Mutations in a minibinder against the antitoxin HicB

The target is the bacterial antitoxin HicB: MLDYRGYHAKVEYRPDDTLLFGRVLDLGDTVVFEAERAADIQAAFQGAVDDYLDFCAEIGKDPDRPFSGRFNVRLTPDLHRAAAVAAEAGSESLNHFVRTAVAHEVERRSVAA

The starting binder has 65 residues: SEAERRRRFEERVEQYLGRVEQLKALARRTGEYAKARRLVARTLAKLRAVAERYNGEVDKSGTEV

In silico complex, binder last:
């Protein structure tokens, strides 16, 4: 697995093409790269990510990021306290409480669709 | 294989056409049409190079697309 600046990619080898082809994973935007030799894969990957980030900066777009399973959530102080209290009452971490709540809301919306 | 070369080519096309769409949205949002046009031209030049390479690979293999 290739990793660079928070991006991940997979590389496919095609013997008959004598070419390594890579794709950045878990993005809505398409970022791909290729290399002729295994020694060039890392440079090709990093160059593709840098090019994508430079393009986003040039047009004023927030770059897409892979779903790492981690993100920041901003809550009002009152809601943060209420969530912490509810998690404690259920003998679970705040992180687990929030994960469960998000999973439930996601499931609720997919049934309604 | 031809299927693999075609898939690889199509992903490159998707990459650059996606950038063209974002540049069109930039122009509509900001009014910076000259900037957007220059960046579209640069992006299409890259796409043209990809297409020329793909066509050369097909011609070399003796397979017509």

All structures and outcomes here come from computational prediction, with nothing measured at the bench.

1. R19V gives lower predicted affinity than the starting binder, which is our first reference (the best design so far). In the binder's first helix, Arg19 forms a salt bridge with target Asp51 and lies against target Phe55. Valine has neither the charge nor the reach for this double role, which may be why the variant cannot be placed reliably on the target.

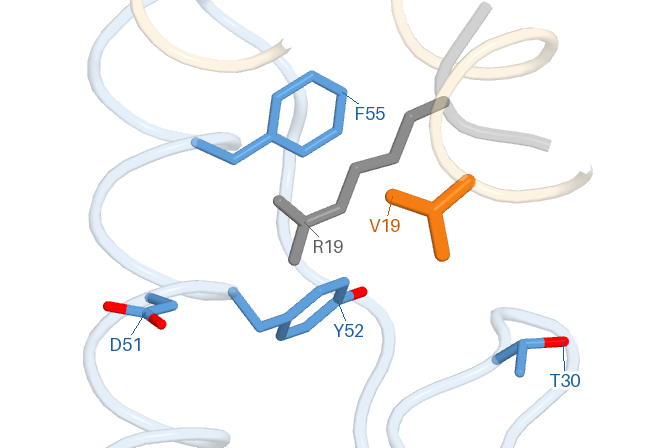
R19V with the old side chain in gray, the new one in orange, and target Thr30, Asp51, Tyr52 and Phe55 in blue. In every panel, a dashed line is a polar contact in that particular model; the text follows the consensus of the predictions, so the two can differ.

2. Q22E is computed to be unfavorable. One helical turn along, binder Gln22 hydrogen-bonds to target Asp29 and touches target Lys61. Glutamate replaces a hydrogen-bond donor with a negative charge beside that aspartate. Repulsion is plausible, although the variant's binding mode is too uncertain to show it.

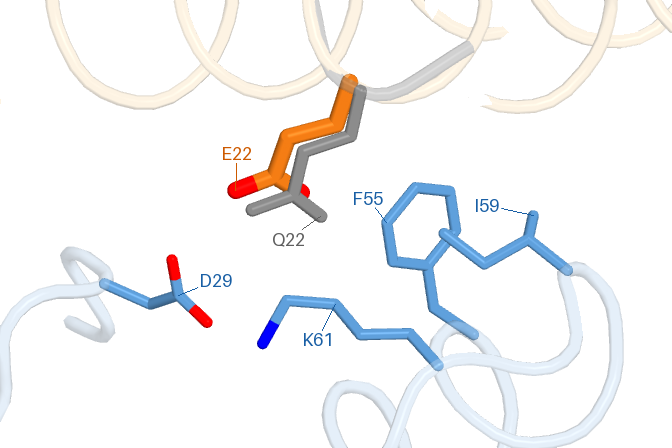
Q22E, overlaid on the reference pose, with target Asp29, Phe55, Ile59 and Lys61.

3. R12D with E14I leaves predicted affinity about the same. In the first helix, Arg12 contacts target Val32, hydrogen-bonds to its backbone and pairs with target Glu34, whereas Asp12 only puts a like charge near Glu34. Binder Ile14 loses Glu14's hydrogen bond to target Thr30 and just grazes it. Those original contacts seem to contribute little overall.

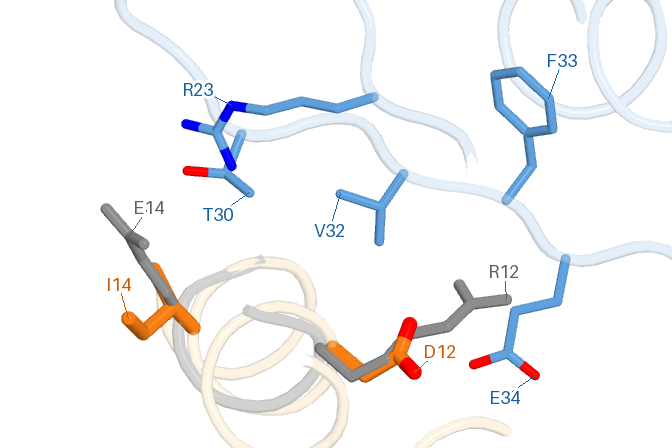
R12D and E14I with target Arg23, Thr30, Val32, Phe33 and Glu34.

4. R7E is computed to be neutral. Early in the first helix, Arg7 pairs with target Glu12 but sits close to the positive target Arg14. Glu7 pairs with Arg14 instead, while binder Glu4 loses its own bridge to that residue, so the gains and losses may cancel.

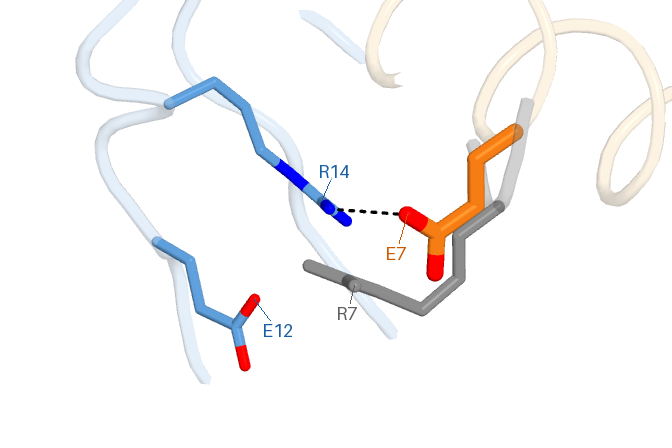
R7E with target Glu12 and Arg14.

5. S1Q makes no real difference to predicted affinity. At the binder's N-terminus, serine brushes target Asp17 and glutamine brushes target Asp16, so neither has much of a role in the interface.

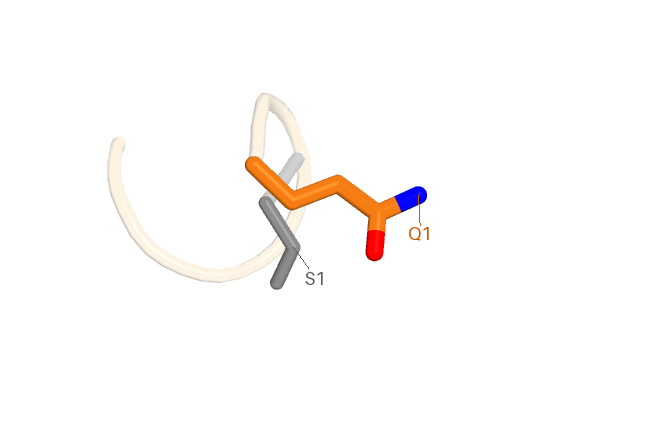
S1Q, with no target residue near enough to draw.

6. With R19N, predicted affinity is lower, and no dependable binding pose emerges. Asparagine is polar but short and neutral. Alongside the valine result, this suggests that serving both target Asp51 and Phe55 takes arginine's length, its charge, or both.

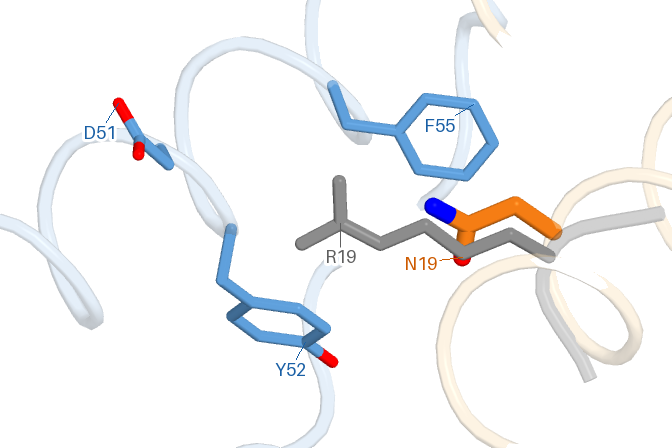
R19N with target Asp51, Tyr52 and Phe55.

7. R19P is computed to be unfavorable, again without a well-defined complex. Like valine and asparagine, proline cannot supply the salt bridge to target Asp51. It may also distort the helix, since it lacks a backbone NH, but losing arginine could be explanation enough.

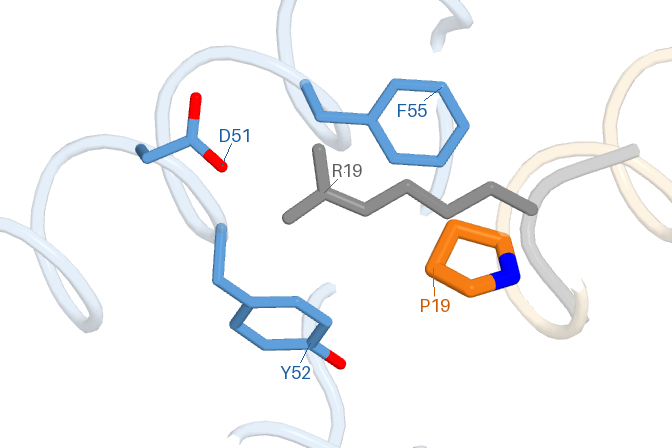
R19P, overlaid on the reference pose, with target Asp51, Tyr52 and Phe55.

8. R53K leaves predicted affinity essentially unchanged. Arg53, in the binder's second helix, forms a salt bridge with target Glu34, which the shorter lysine hardly reaches. That bridge appears dispensable here.

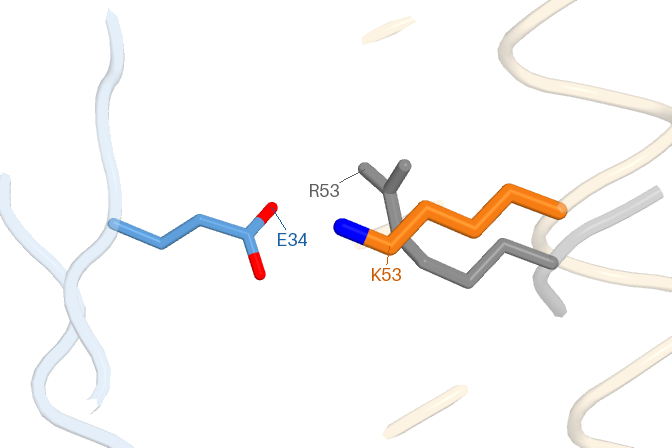
R53K with target Glu34.

9. R7E and L39I together are computed to be neutral. In the second helix, Leu39 only skims target Glu58 and Ile59, while Ile39 rests against target Phe55 and Glu58. Binder Ser1 also gains a backbone hydrogen bond to target Asp16. Possibly offsetting this, binder positions 4 and 7 lose their salt bridges, and binder Arg8 comes near the like-charged target Arg14.

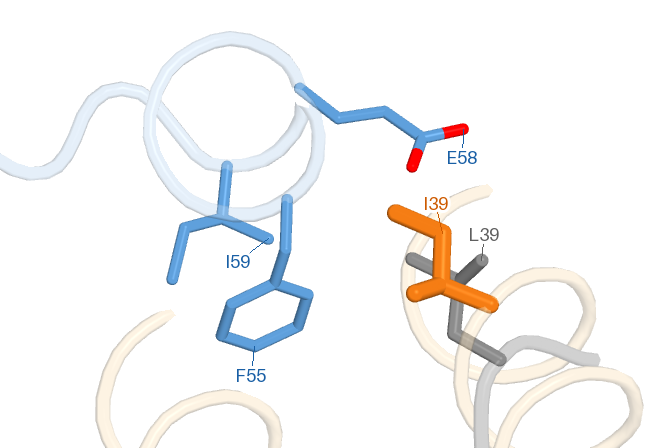
L39I with target Phe55, Glu58 and Ile59.

10. R8V with E14D lowers predicted affinity. In the reference's first helix, Arg8 bridges to target Asp17 and Glu34 and lies on target Leu19 and Phe21, while Glu14 hydrogen-bonds to target Thr30. Shorter side chains could forfeit these contacts, but the variant has no trustworthy pose, and neither mutation can be blamed alone.

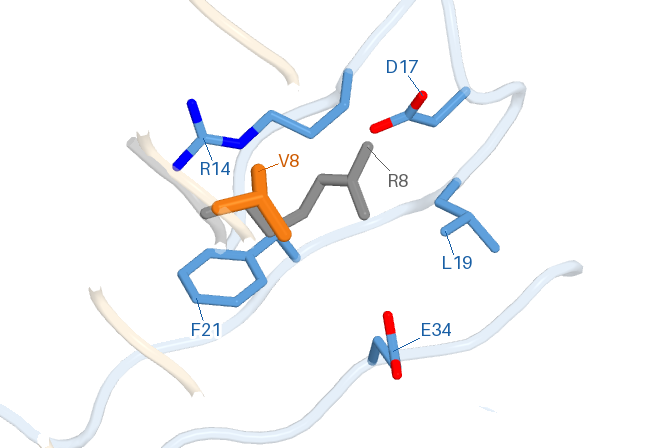
R8V with target Arg14, Asp17, Leu19, Phe21 and Glu34.

11. L23I gives higher predicted affinity, and this design becomes the reference. Both leucine and isoleucine sit against target Phe55 from the first helix, so the contacts do not explain the gain. Isoleucine's different branching may fit the ring more snugly.

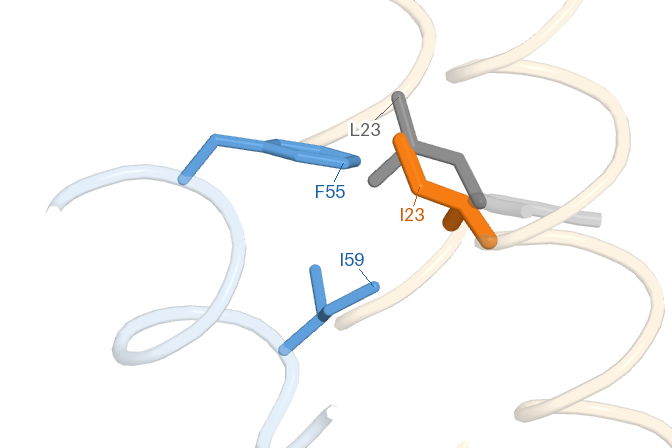
L23I with target Phe55 and Ile59.

12. R12W is computed to be strongly favorable and joins L23I in the reference. Before the mutation, Arg12 touches target Val32 and hydrogen-bonds to its backbone. Trp12 spreads across the target's strand residues Phe21, Val32, Phe33 and Glu34, and hydrogen-bonds to Glu34. The indole probably suits this patch because it covers a broad nonpolar surface while offering an NH to the acid, which aspartate in design 3 cannot do. Nearby, binder Arg8 gains a salt bridge to target Glu12, and binder Gln15 and Tyr54 gain hydrogen bonds to the target's Val32 backbone and Glu34, respectively.

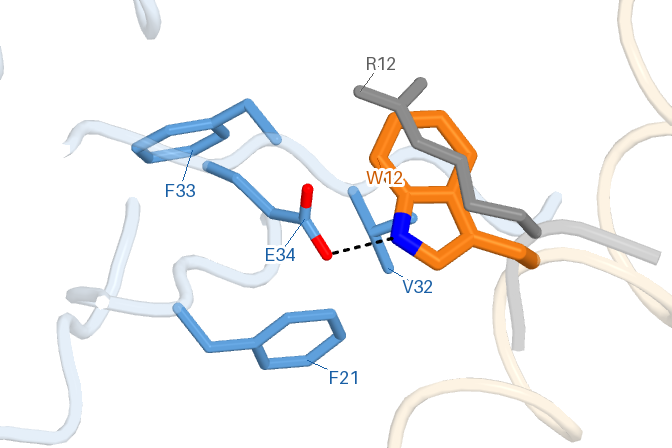
R12W with target Phe21, Val32, Phe33 and Glu34.

13. With L26F and K60Y, predicted affinity is higher, and both mutations are carried into the reference. Late in the first helix, Phe26 contacts target Ile59 as leucine does, perhaps covering more of it. Binder position 60 lies in a loop and makes no lasting target contact with either side chain. Phe26 is thus the likelier contributor, but no design separates the two.

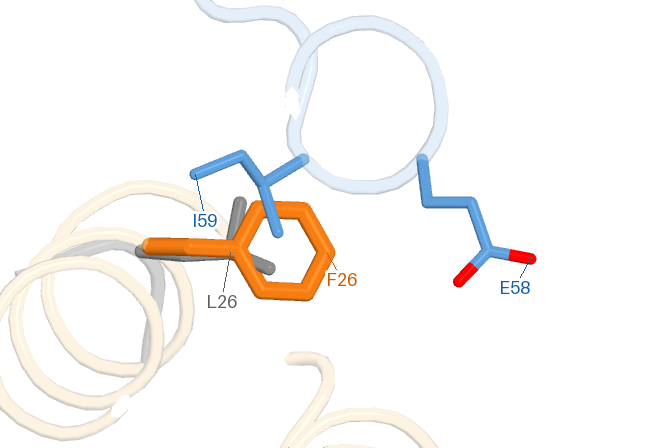
L26F with target Glu58 and Ile59.

14. E11W is computed to be neutral. Glu11, in the first helix, lies against target Phe21 and Arg23 and forms a salt bridge with the latter. Tryptophan keeps both packing partners without the bridge, so its larger surface may merely make up for the lost charge pair.

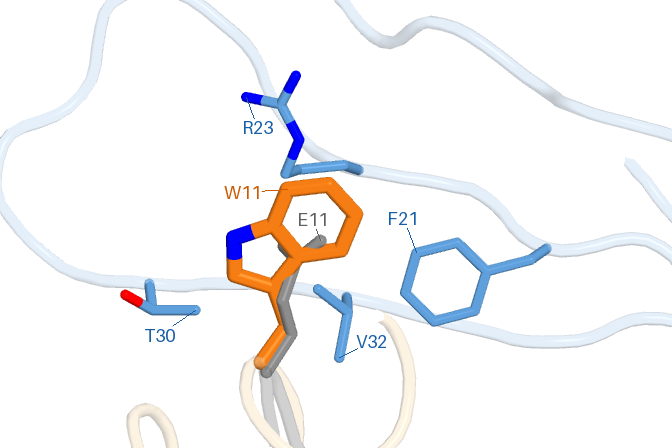
E11W with target Phe21, Arg23, Thr30 and Val32.

15. Q15R lowers predicted affinity. In the middle of the first helix, Arg15 keeps glutamine's contact with target Thr30 and its hydrogen bond to the target Val32 backbone, and adds a salt bridge to target Asp51. The contacts alone do not account for the loss. One possibility is crowding of positive charge, since binder Arg19 and Lys46 already pair with that aspartate.

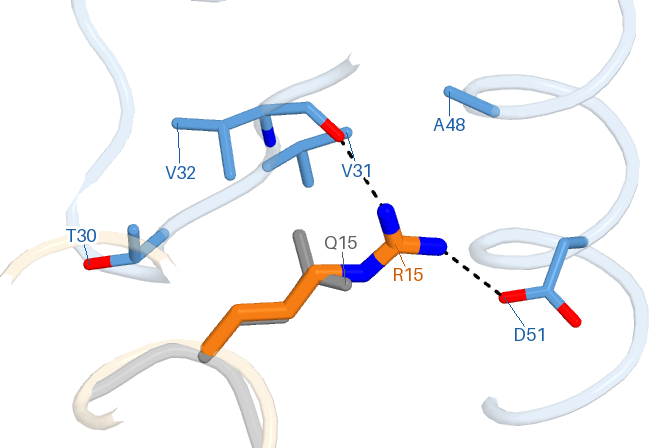
Q15R with target Thr30, Val31, Val32, Ala48 and Asp51.

16. R8V on its own leaves predicted affinity about level with the reference. Binder Val8 gives up arginine's bridges to target Glu12 and Asp17, but still touches target Phe21 and adds target Arg14. Binder Ser1 gains a backbone hydrogen bond to target Asp16, while binder Trp12 loses its hydrogen bond to target Glu34. This might implicate E14D or the combination in design 10, though the newer reference may simply tolerate valine better.

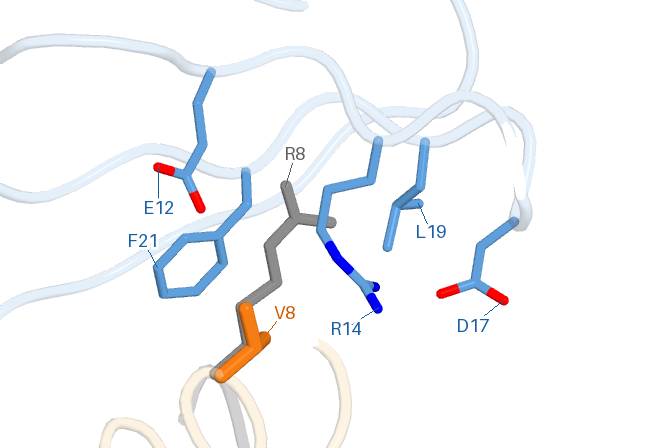
R8V with target Glu12, Arg14, Asp17, Leu19 and Phe21.

17. F26W with L39K brings no appreciable change in predicted affinity. Binder Trp26 meets target Ile59 just as phenylalanine does, with no new partner. In the second helix, Lys39 gains packing and a salt bridge with target Glu58, but Lys35 loses its hydrogen bond to that residue's backbone, possibly an even trade.

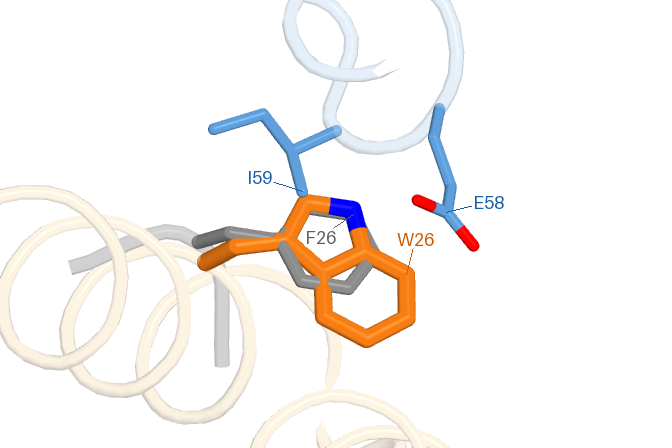
F26W with target Glu58 and Ile59.

The best overall is design 13, which carries R12W, L23I, L26F and K60Y and has much higher predicted affinity than the start: SEAERRRRFEEWVEQYLGRVEQIKAFARRTGEYAKARRLVARTLAKLRAVAERYNGEVDYSGTEV

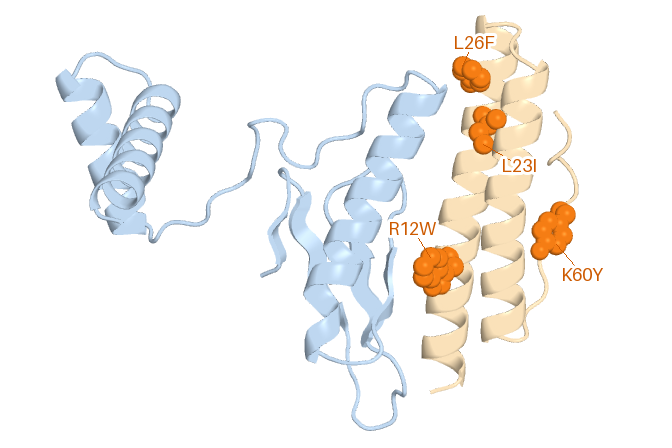
The whole final complex, with the target in pale blue, the binder in pale orange and the side chains that differ from the start as orange spheres.

Against HicB, the predictions favor a binder whose first helix covers two nonpolar patches. On the target's strands, around Phe21, Val32 and Phe33, tryptophan at binder position 12 gives the largest computed gain. On the target's helix, they favor isoleucine at binder position 23 against Phe55, and probably an aromatic residue at binder position 26 against Ile59, although that mutation is only seen together with K60Y.

Between the patches, the predictions favor keeping the binder's polar residues: Arg19 for target Asp51 and Phe55, Gln22 for target Asp29, and Gln15 for the target Val32 backbone. In the binder, they argue against short uncharged residues or proline at 19, glutamate at 22, arginine at 15, and R8V combined with E14D. Salt bridges from binder positions 7, 11 and 53 appear replaceable, and none of the designs that add one toward target Asp51 or Glu58 has higher predicted affinity.